Designing a minibinder for the Obg OCT domain

A surface that mixes carboxylates with exposed hydrocarbon poses a chemical problem: a binder has to cover the nonpolar groups without leaving the charges stripped of water and unpaired. This site on the OCT domain of the GTPase Obg from Thermobifida fusca was such a surface.

Target sequence: PREIGEIPFQVIPLGNNVFRVIGDKPTRWVRQTDFSNDEAVGYLADRLNRLGIEEALAEAGATAGAEVHIGDEDNPVVFDWDP

Starting minibinder: HEVEVPVPPRPGYTLLASLAYLRDGNLVEMRVWERDDGTAELVVTLTSPDGKRRRTFRVNEPPMTPEEAERIVRGQ

The two are predicted to dock like this:
Amino acid sequence: PREIGEIPFQVIPLGNNVFRVIGDKPTRWVRQTDFSNDEAVGYLADRLNRLGIEEALAEAGATAGAEVHIGDEDNPVVFDWDP
Amino acid sequence: HEVEVPVPPRPGYTLLASLAYLRDGNLVEMRVWERDDGTAELVVTLTSPDGKRRRTFRVNEPPMTPEEAERIVRGQ
């Protein structure tokens, strides 16, 4: 059977190869990341990939250069995806 | 002759700081841009050793001063 429980995130297409990621984990992770620390940024990228965000972007129709908004809607962290 | 010139996120942004280095074979590029209102945007790009995977994060939170931006790029 498929996984039981909550969905950890959703990818919402916004048009023009722009997407928004909604979910508690990606939101907390971007909030917790010290972007001045390259090790922390690398860790964030790895965690997002392991969570399945890149796979979900591809399933939602994202192509290279997709603009992905994570976190607060008013001031998101913007992730440029290049598979 | 190629010349790599950083492109601002929008017209009118001013480059405050730029740093590039390798860590474990990954190219790390950090650039801080100042907006017209004096706030800053940090752009971090990580490129894999084979050059095929590139990940860029653009961050406006929290807003930072030019002094904070210089500190980030200089590494202390």

All structures and outcomes came from computation, and none from experiment.

In the starting model, the binder's fourth strand made backbone hydrogen bonds with target Val78 and Asp80, while its sheet covered target Phe35 and the helix beginning at Asp38. Residues below belong to the binder unless assigned to the target.

The substitution p.Arg55Val left the design a far weaker predicted binder. Arg55, on the fourth strand, had rested against target Phe79, but the variant could not be placed reliably. Valine may have lacked the necessary reach or charge. The starting sequence remained the working design.

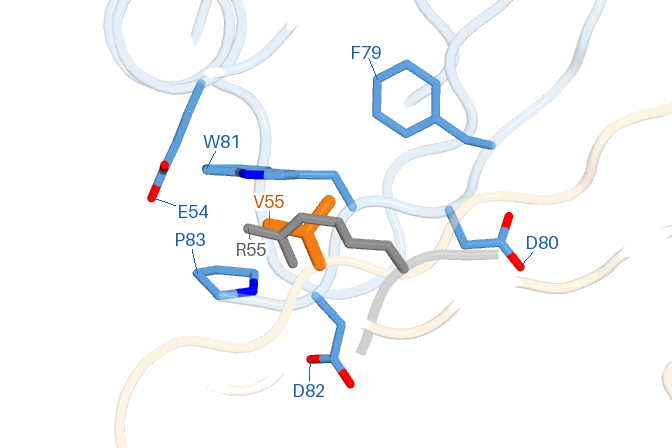
Here p.Arg55Val appears with the old side chain gray, the new one orange, and target residues, including Phe79, blue. Here and below, any dashes link polar atoms that lie close in one sampled model; the description keeps to bonds found in a majority of the models.

Within the binding region, p.Arg23Tyr/p.Asn60Leu was predicted to disfavor binding and was dropped. On the first strand, Tyr23 still touched target Glu39 but could not replace arginine's salt bridges to target Asp38 and Glu39. Leu60 traded hydrogen bonding with target Asn75 for contact with target Val78. Either polar loss could have mattered.

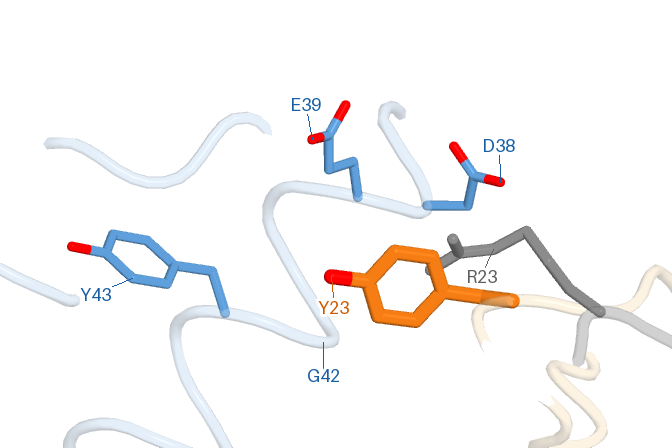
The p.Arg23Tyr site is shown with target Asp38 and Glu39.

In the p.Val28Ile/p.Thr56Ile variant, predicted recognition was far poorer than in the working design, and no dependable complex emerged. Val28, on the second strand, had touched target Asp38, and Thr56 had paired with target Asp80. Extra hydrocarbon beside either carboxylate may have been unwelcome.

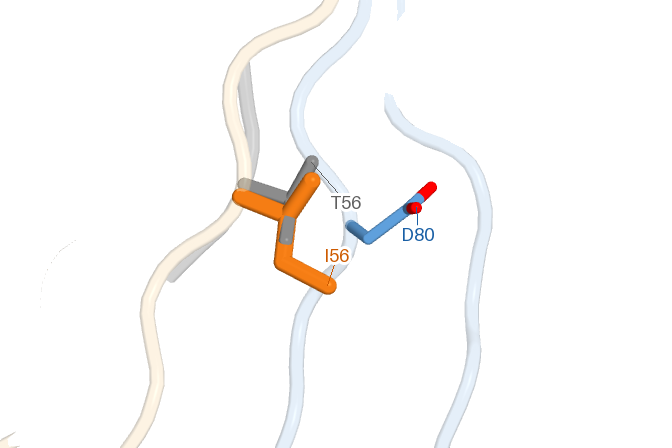
This view shows p.Thr56Ile beside target Asp80.

When introduced together, p.Arg58His/p.Val59Leu severely impaired modelled binding, leaving the binder's position uncertain. On the fourth strand, Arg58 had formed salt bridges with target Glu67 and Asp80, while Val59 had fitted against target Phe35 and Val77. This step could not separate lost charge from altered shape.

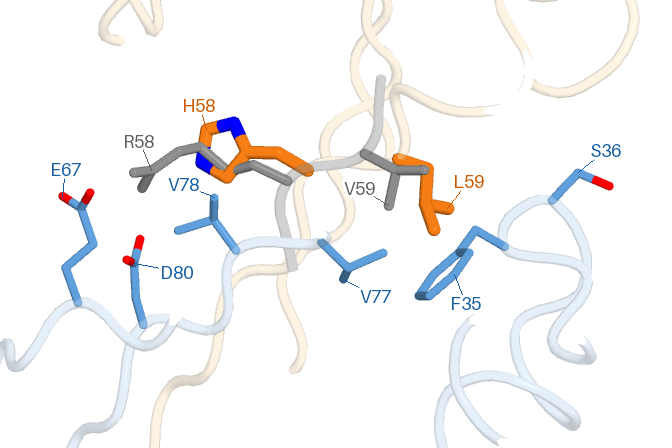
The p.Arg58His/p.Val59Leu variant is overlaid on the earlier pose, near target Phe35, Glu67, Val77 and Asp80.

The substitution p.Arg58Phe made the design a much weaker predicted binder, with no trustworthy placement. Phenylalanine offered a nonpolar surface for target Val78, which arginine had also touched, but no charge for the neighboring carboxylates, a likely cause of the decline.

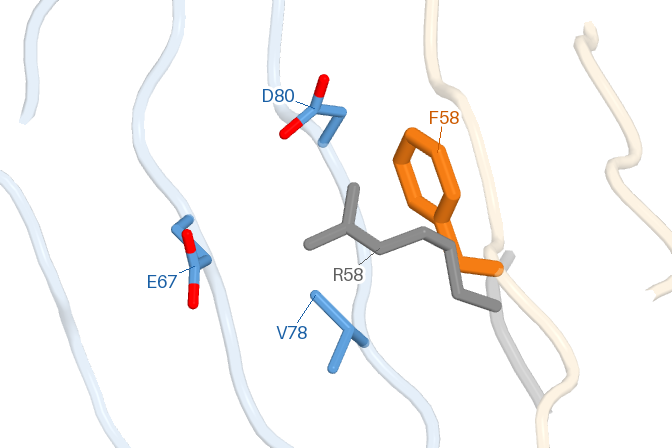
Target Glu67, Val78 and Asp80 surround p.Arg58Phe.

Alone, p.Arg58His was predicted to disfavor binding strongly, again without a reliable complex. It therefore sufficed for a large loss even without Leu59. Histidine, shorter and mostly neutral, probably could not reproduce arginine's salt bridges.

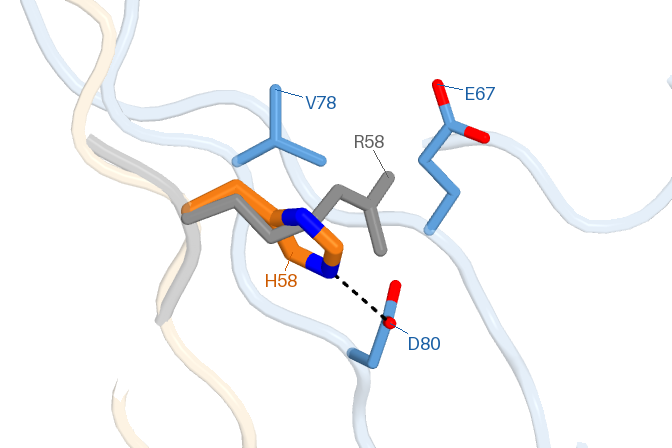
The p.Arg58His site appears with target Glu67, Val78 and Asp80.

In the p.Asp36Glu/p.Gly75Ser variant, predicted recognition improved, and it became the working design. Both positions lay in loops. Residue 36 made no steady target contact before or after, whereas Ser75 grazed target Ser36, where glycine had made no lasting contact. So faint a touch hardly explained the gain, and neither substitution could be credited alone.

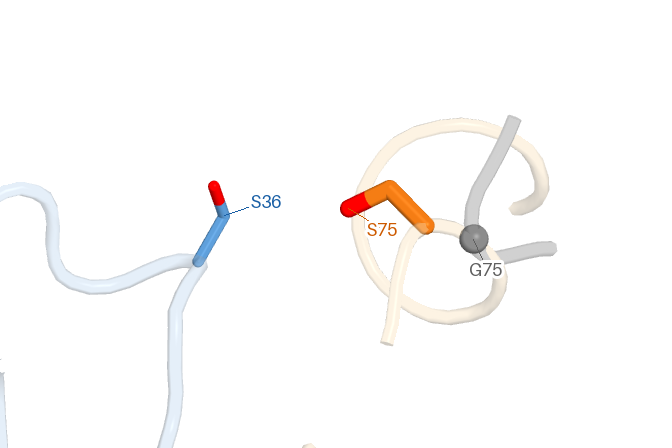
This close-up shows p.Gly75Ser and target Ser36.

Introduced into this new background, p.Leu42Trp/p.Arg53Asp greatly impaired computed binding and gave no credible arrangement. Leu42, on the third strand, had contacted target Phe35, and loop residue Arg53 had formed a salt bridge with target Glu54. Crowding by tryptophan and repulsion of aspartate were both plausible causes.

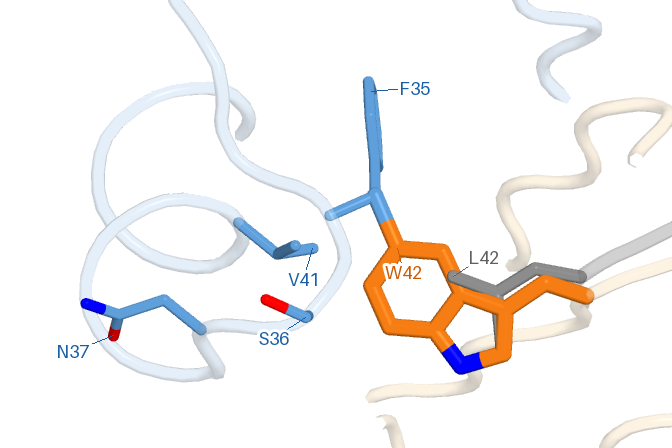
Target Phe35 and Val41 are drawn around p.Leu42Trp.

The pair p.Arg53Glu/p.Arg58Ile left a far weaker predicted binder, whose orientation was unresolved. It removed the positive partners of target Glu54, Glu67 and Asp80 and added a negative charge, presumably a poor match for this acidic surface.

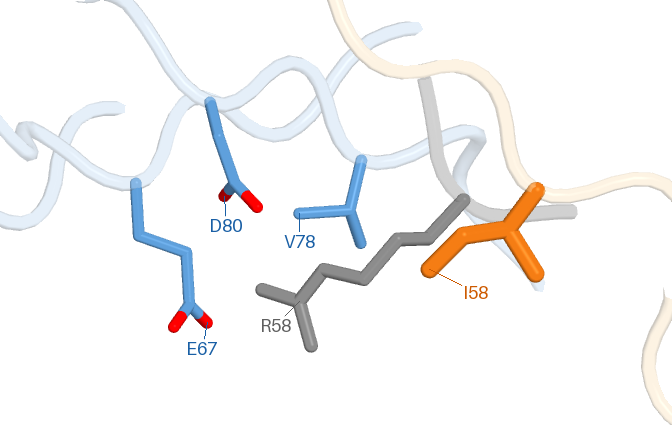
The variant carrying p.Arg58Ile is overlaid on the earlier pose, beside target Glu67, Val78 and Asp80.

At the interface, p.Leu46Ile/p.Ile72Leu disfavored modelled binding and was set aside. Residue 46, on the third strand, still met target Val41, and helical residue 72 still met target Ser36. The unchanged contacts did not explain the loss, although branching can affect both fit and backbone preference.

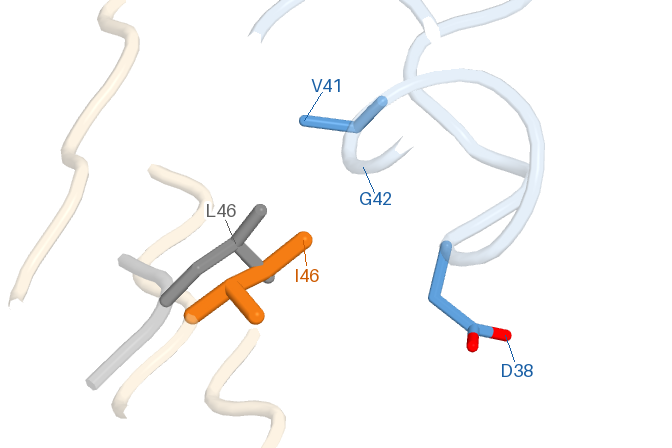
The p.Leu46Ile site is shown with target Asp38, Val41 and Gly42.

With p.His1Asn, predicted recognition improved over the working design, and the substitution was kept. Neither terminal residue contacted the target steadily. Elsewhere, Ser75 gained a hydrogen bond to the backbone of target Ser36, and Arg23 lost its salt bridge to target Glu39. These indirect shifts offered no clear explanation.

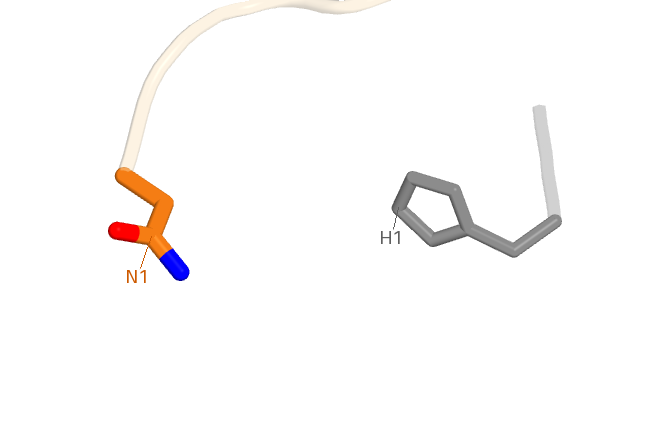
For p.His1Asn, the old binder is overlaid on the new pose, with no target residue near enough to draw.

When introduced next, p.Val28His sharply impaired predicted binding. Histidine kept valine's contact with target Asp38, and Arg23 regained its bridge to target Glu39, but Val59 parted from target Val77 and Ser75 lost its new hydrogen bond. The larger ring may have shifted how the sheet sat.

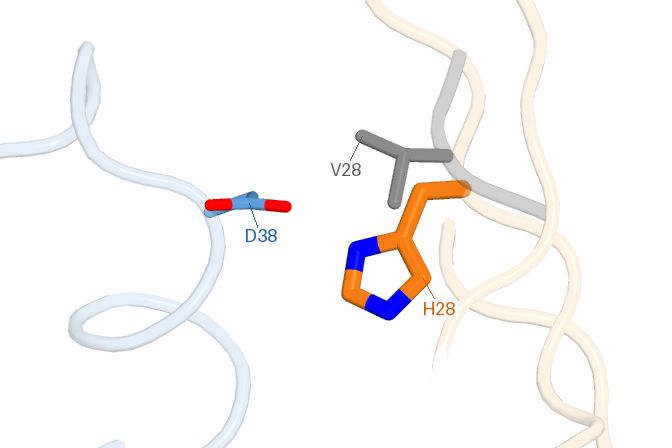
This view shows p.Val28His beside target Asp38.

The pair p.Arg23Asn/p.Val59Ile produced a much weaker predicted binder that could not be positioned with confidence. Asparagine removed the charge that had paired with target Asp38, while isoleucine added bulk where valine had met target Phe35 and Val77. Either could have been responsible.

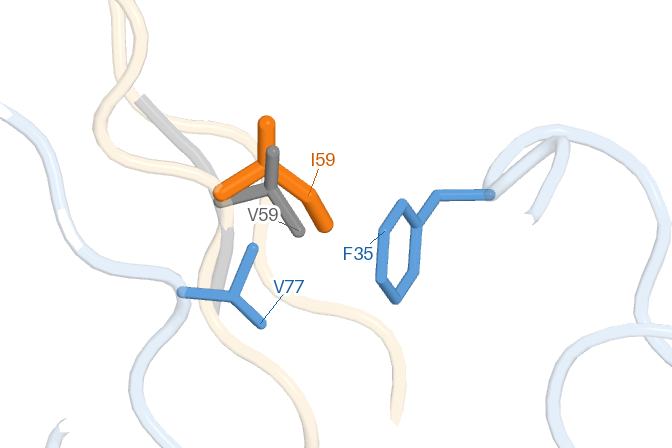
Target Phe35 and Val77 are drawn with p.Val59Ile.

On the binding face, p.Val28Arg strongly disfavored computed binding. Arginine kept the contact with target Asp38 and added a hydrogen bond to its backbone, but no salt bridge. Meanwhile Val59 lost target Val77, and Asn60 lost a hydrogen bond to target Asn75. As with histidine, bulk here seemed to disturb contacts farther away.

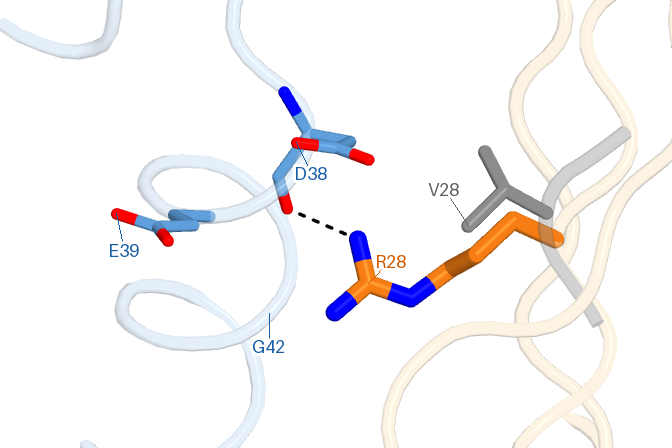
The p.Val28Arg site appears with target Asp38, Glu39 and Gly42.

In the p.Phe57Asp variant, predicted recognition was far poorer, with no convincing bound structure. From the fourth strand, Phe57 had nestled among target Phe35, Val41, Leu44, Ala45, Leu48 and Phe79. A small carboxylate would probably leave that hydrophobic pocket unfilled and be costly to remove from water.

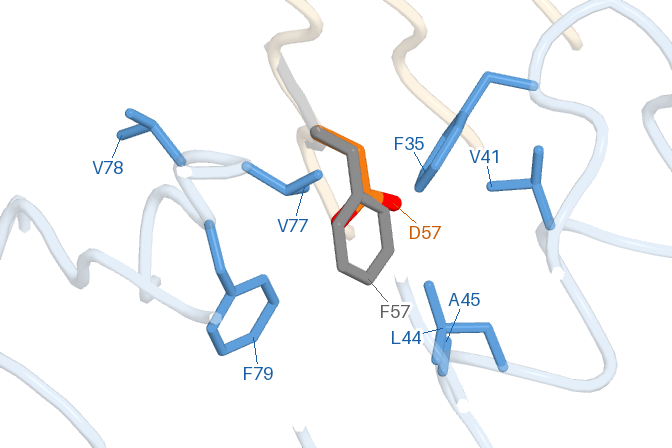
The p.Phe57Asp variant is overlaid on the earlier pose, among target Phe35, Val41, Leu44 and Phe79.

Introduced into the working design, p.Met30Lys greatly improved predicted binding and was carried forward. Methionine, on the second strand, had lain against target Ser36 and Asp38, whereas lysine hydrogen-bonded to that serine's backbone, a bond that Ser75 gave up. Arg23 recovered its bridge to target Glu39, and the Gln76 backbone bonded to target Asn37. A positively charged donor probably suited this polar, acidic edge better than a thioether.

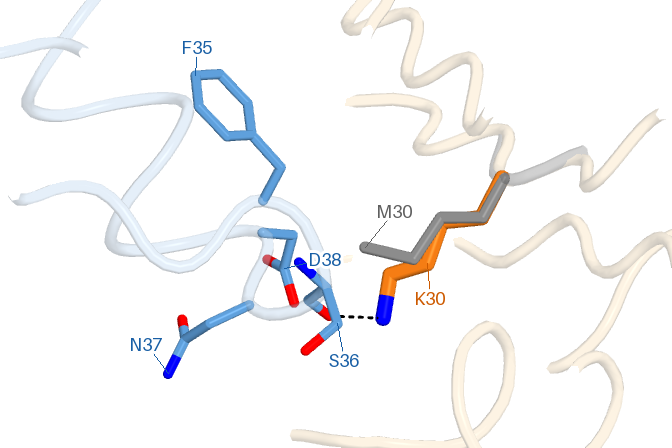
This close-up shows p.Met30Lys with target Ser36, Asn37 and Asp38.

The pair p.Val28Lys/p.Asn60His left a weaker predicted binder and was not retained. Lys28 still touched target Asp38, which gained a salt bridge from Lys30 but lost contact with Arg23. His60 merely brushed target Asn75, to which asparagine had hydrogen-bonded. Competition among positive side chains or the missing bond may have contributed.

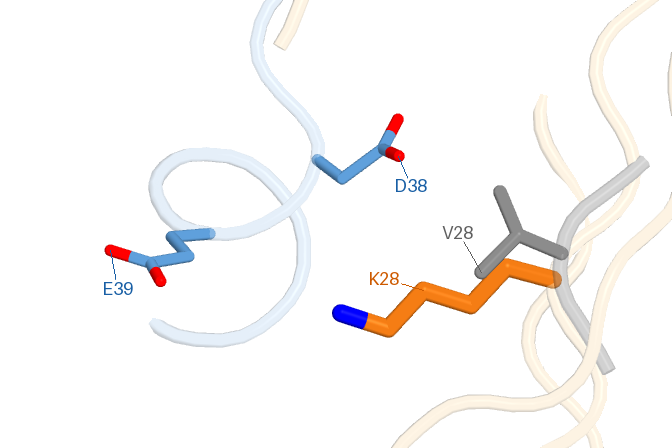
Target Asp38 and Glu39 are drawn with p.Val28Lys.

The best design overall carried p.His1Asn/p.Met30Lys/p.Asp36Glu/p.Gly75Ser. Its interface was modelled with confidence, and its predicted binding was far better than at the start.

Final sequence: NEVEVPVPPRPGYTLLASLAYLRDGNLVEKRVWEREDGTAELVVTLTSPDGKRRRTFRVNEPPMTPEEAERIVRSQ

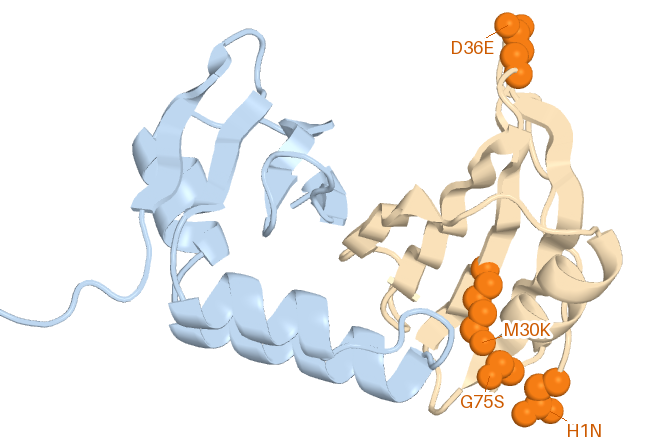
The final complex is shown with the target pale blue, the binder pale orange, and the substituted side chains as orange spheres.

Taken together, the predictions favored a paired strand with a hydrophobic center and a positive rim. The center called for aromatic Phe57 in the target's pocket, flanked by aliphatic Leu42, Val44, Leu46 and Val59. On the rim, single substitutions supported long, positive side chains at Arg58, facing target Glu67 and Asp80, and at Arg55, which in the final model touched target Phe79 and bridged to target Asp46. Arg23, Arg53 and Asn60 also had polar partners, but were changed only alongside other residues. Near target Ser36 and Asp38, the models preferred lysine at binder position 30 and a compact valine at 28. They disfavored charge in the hydrophobic pocket, larger residues at 28, and the loss of arginines facing the target's carboxylates.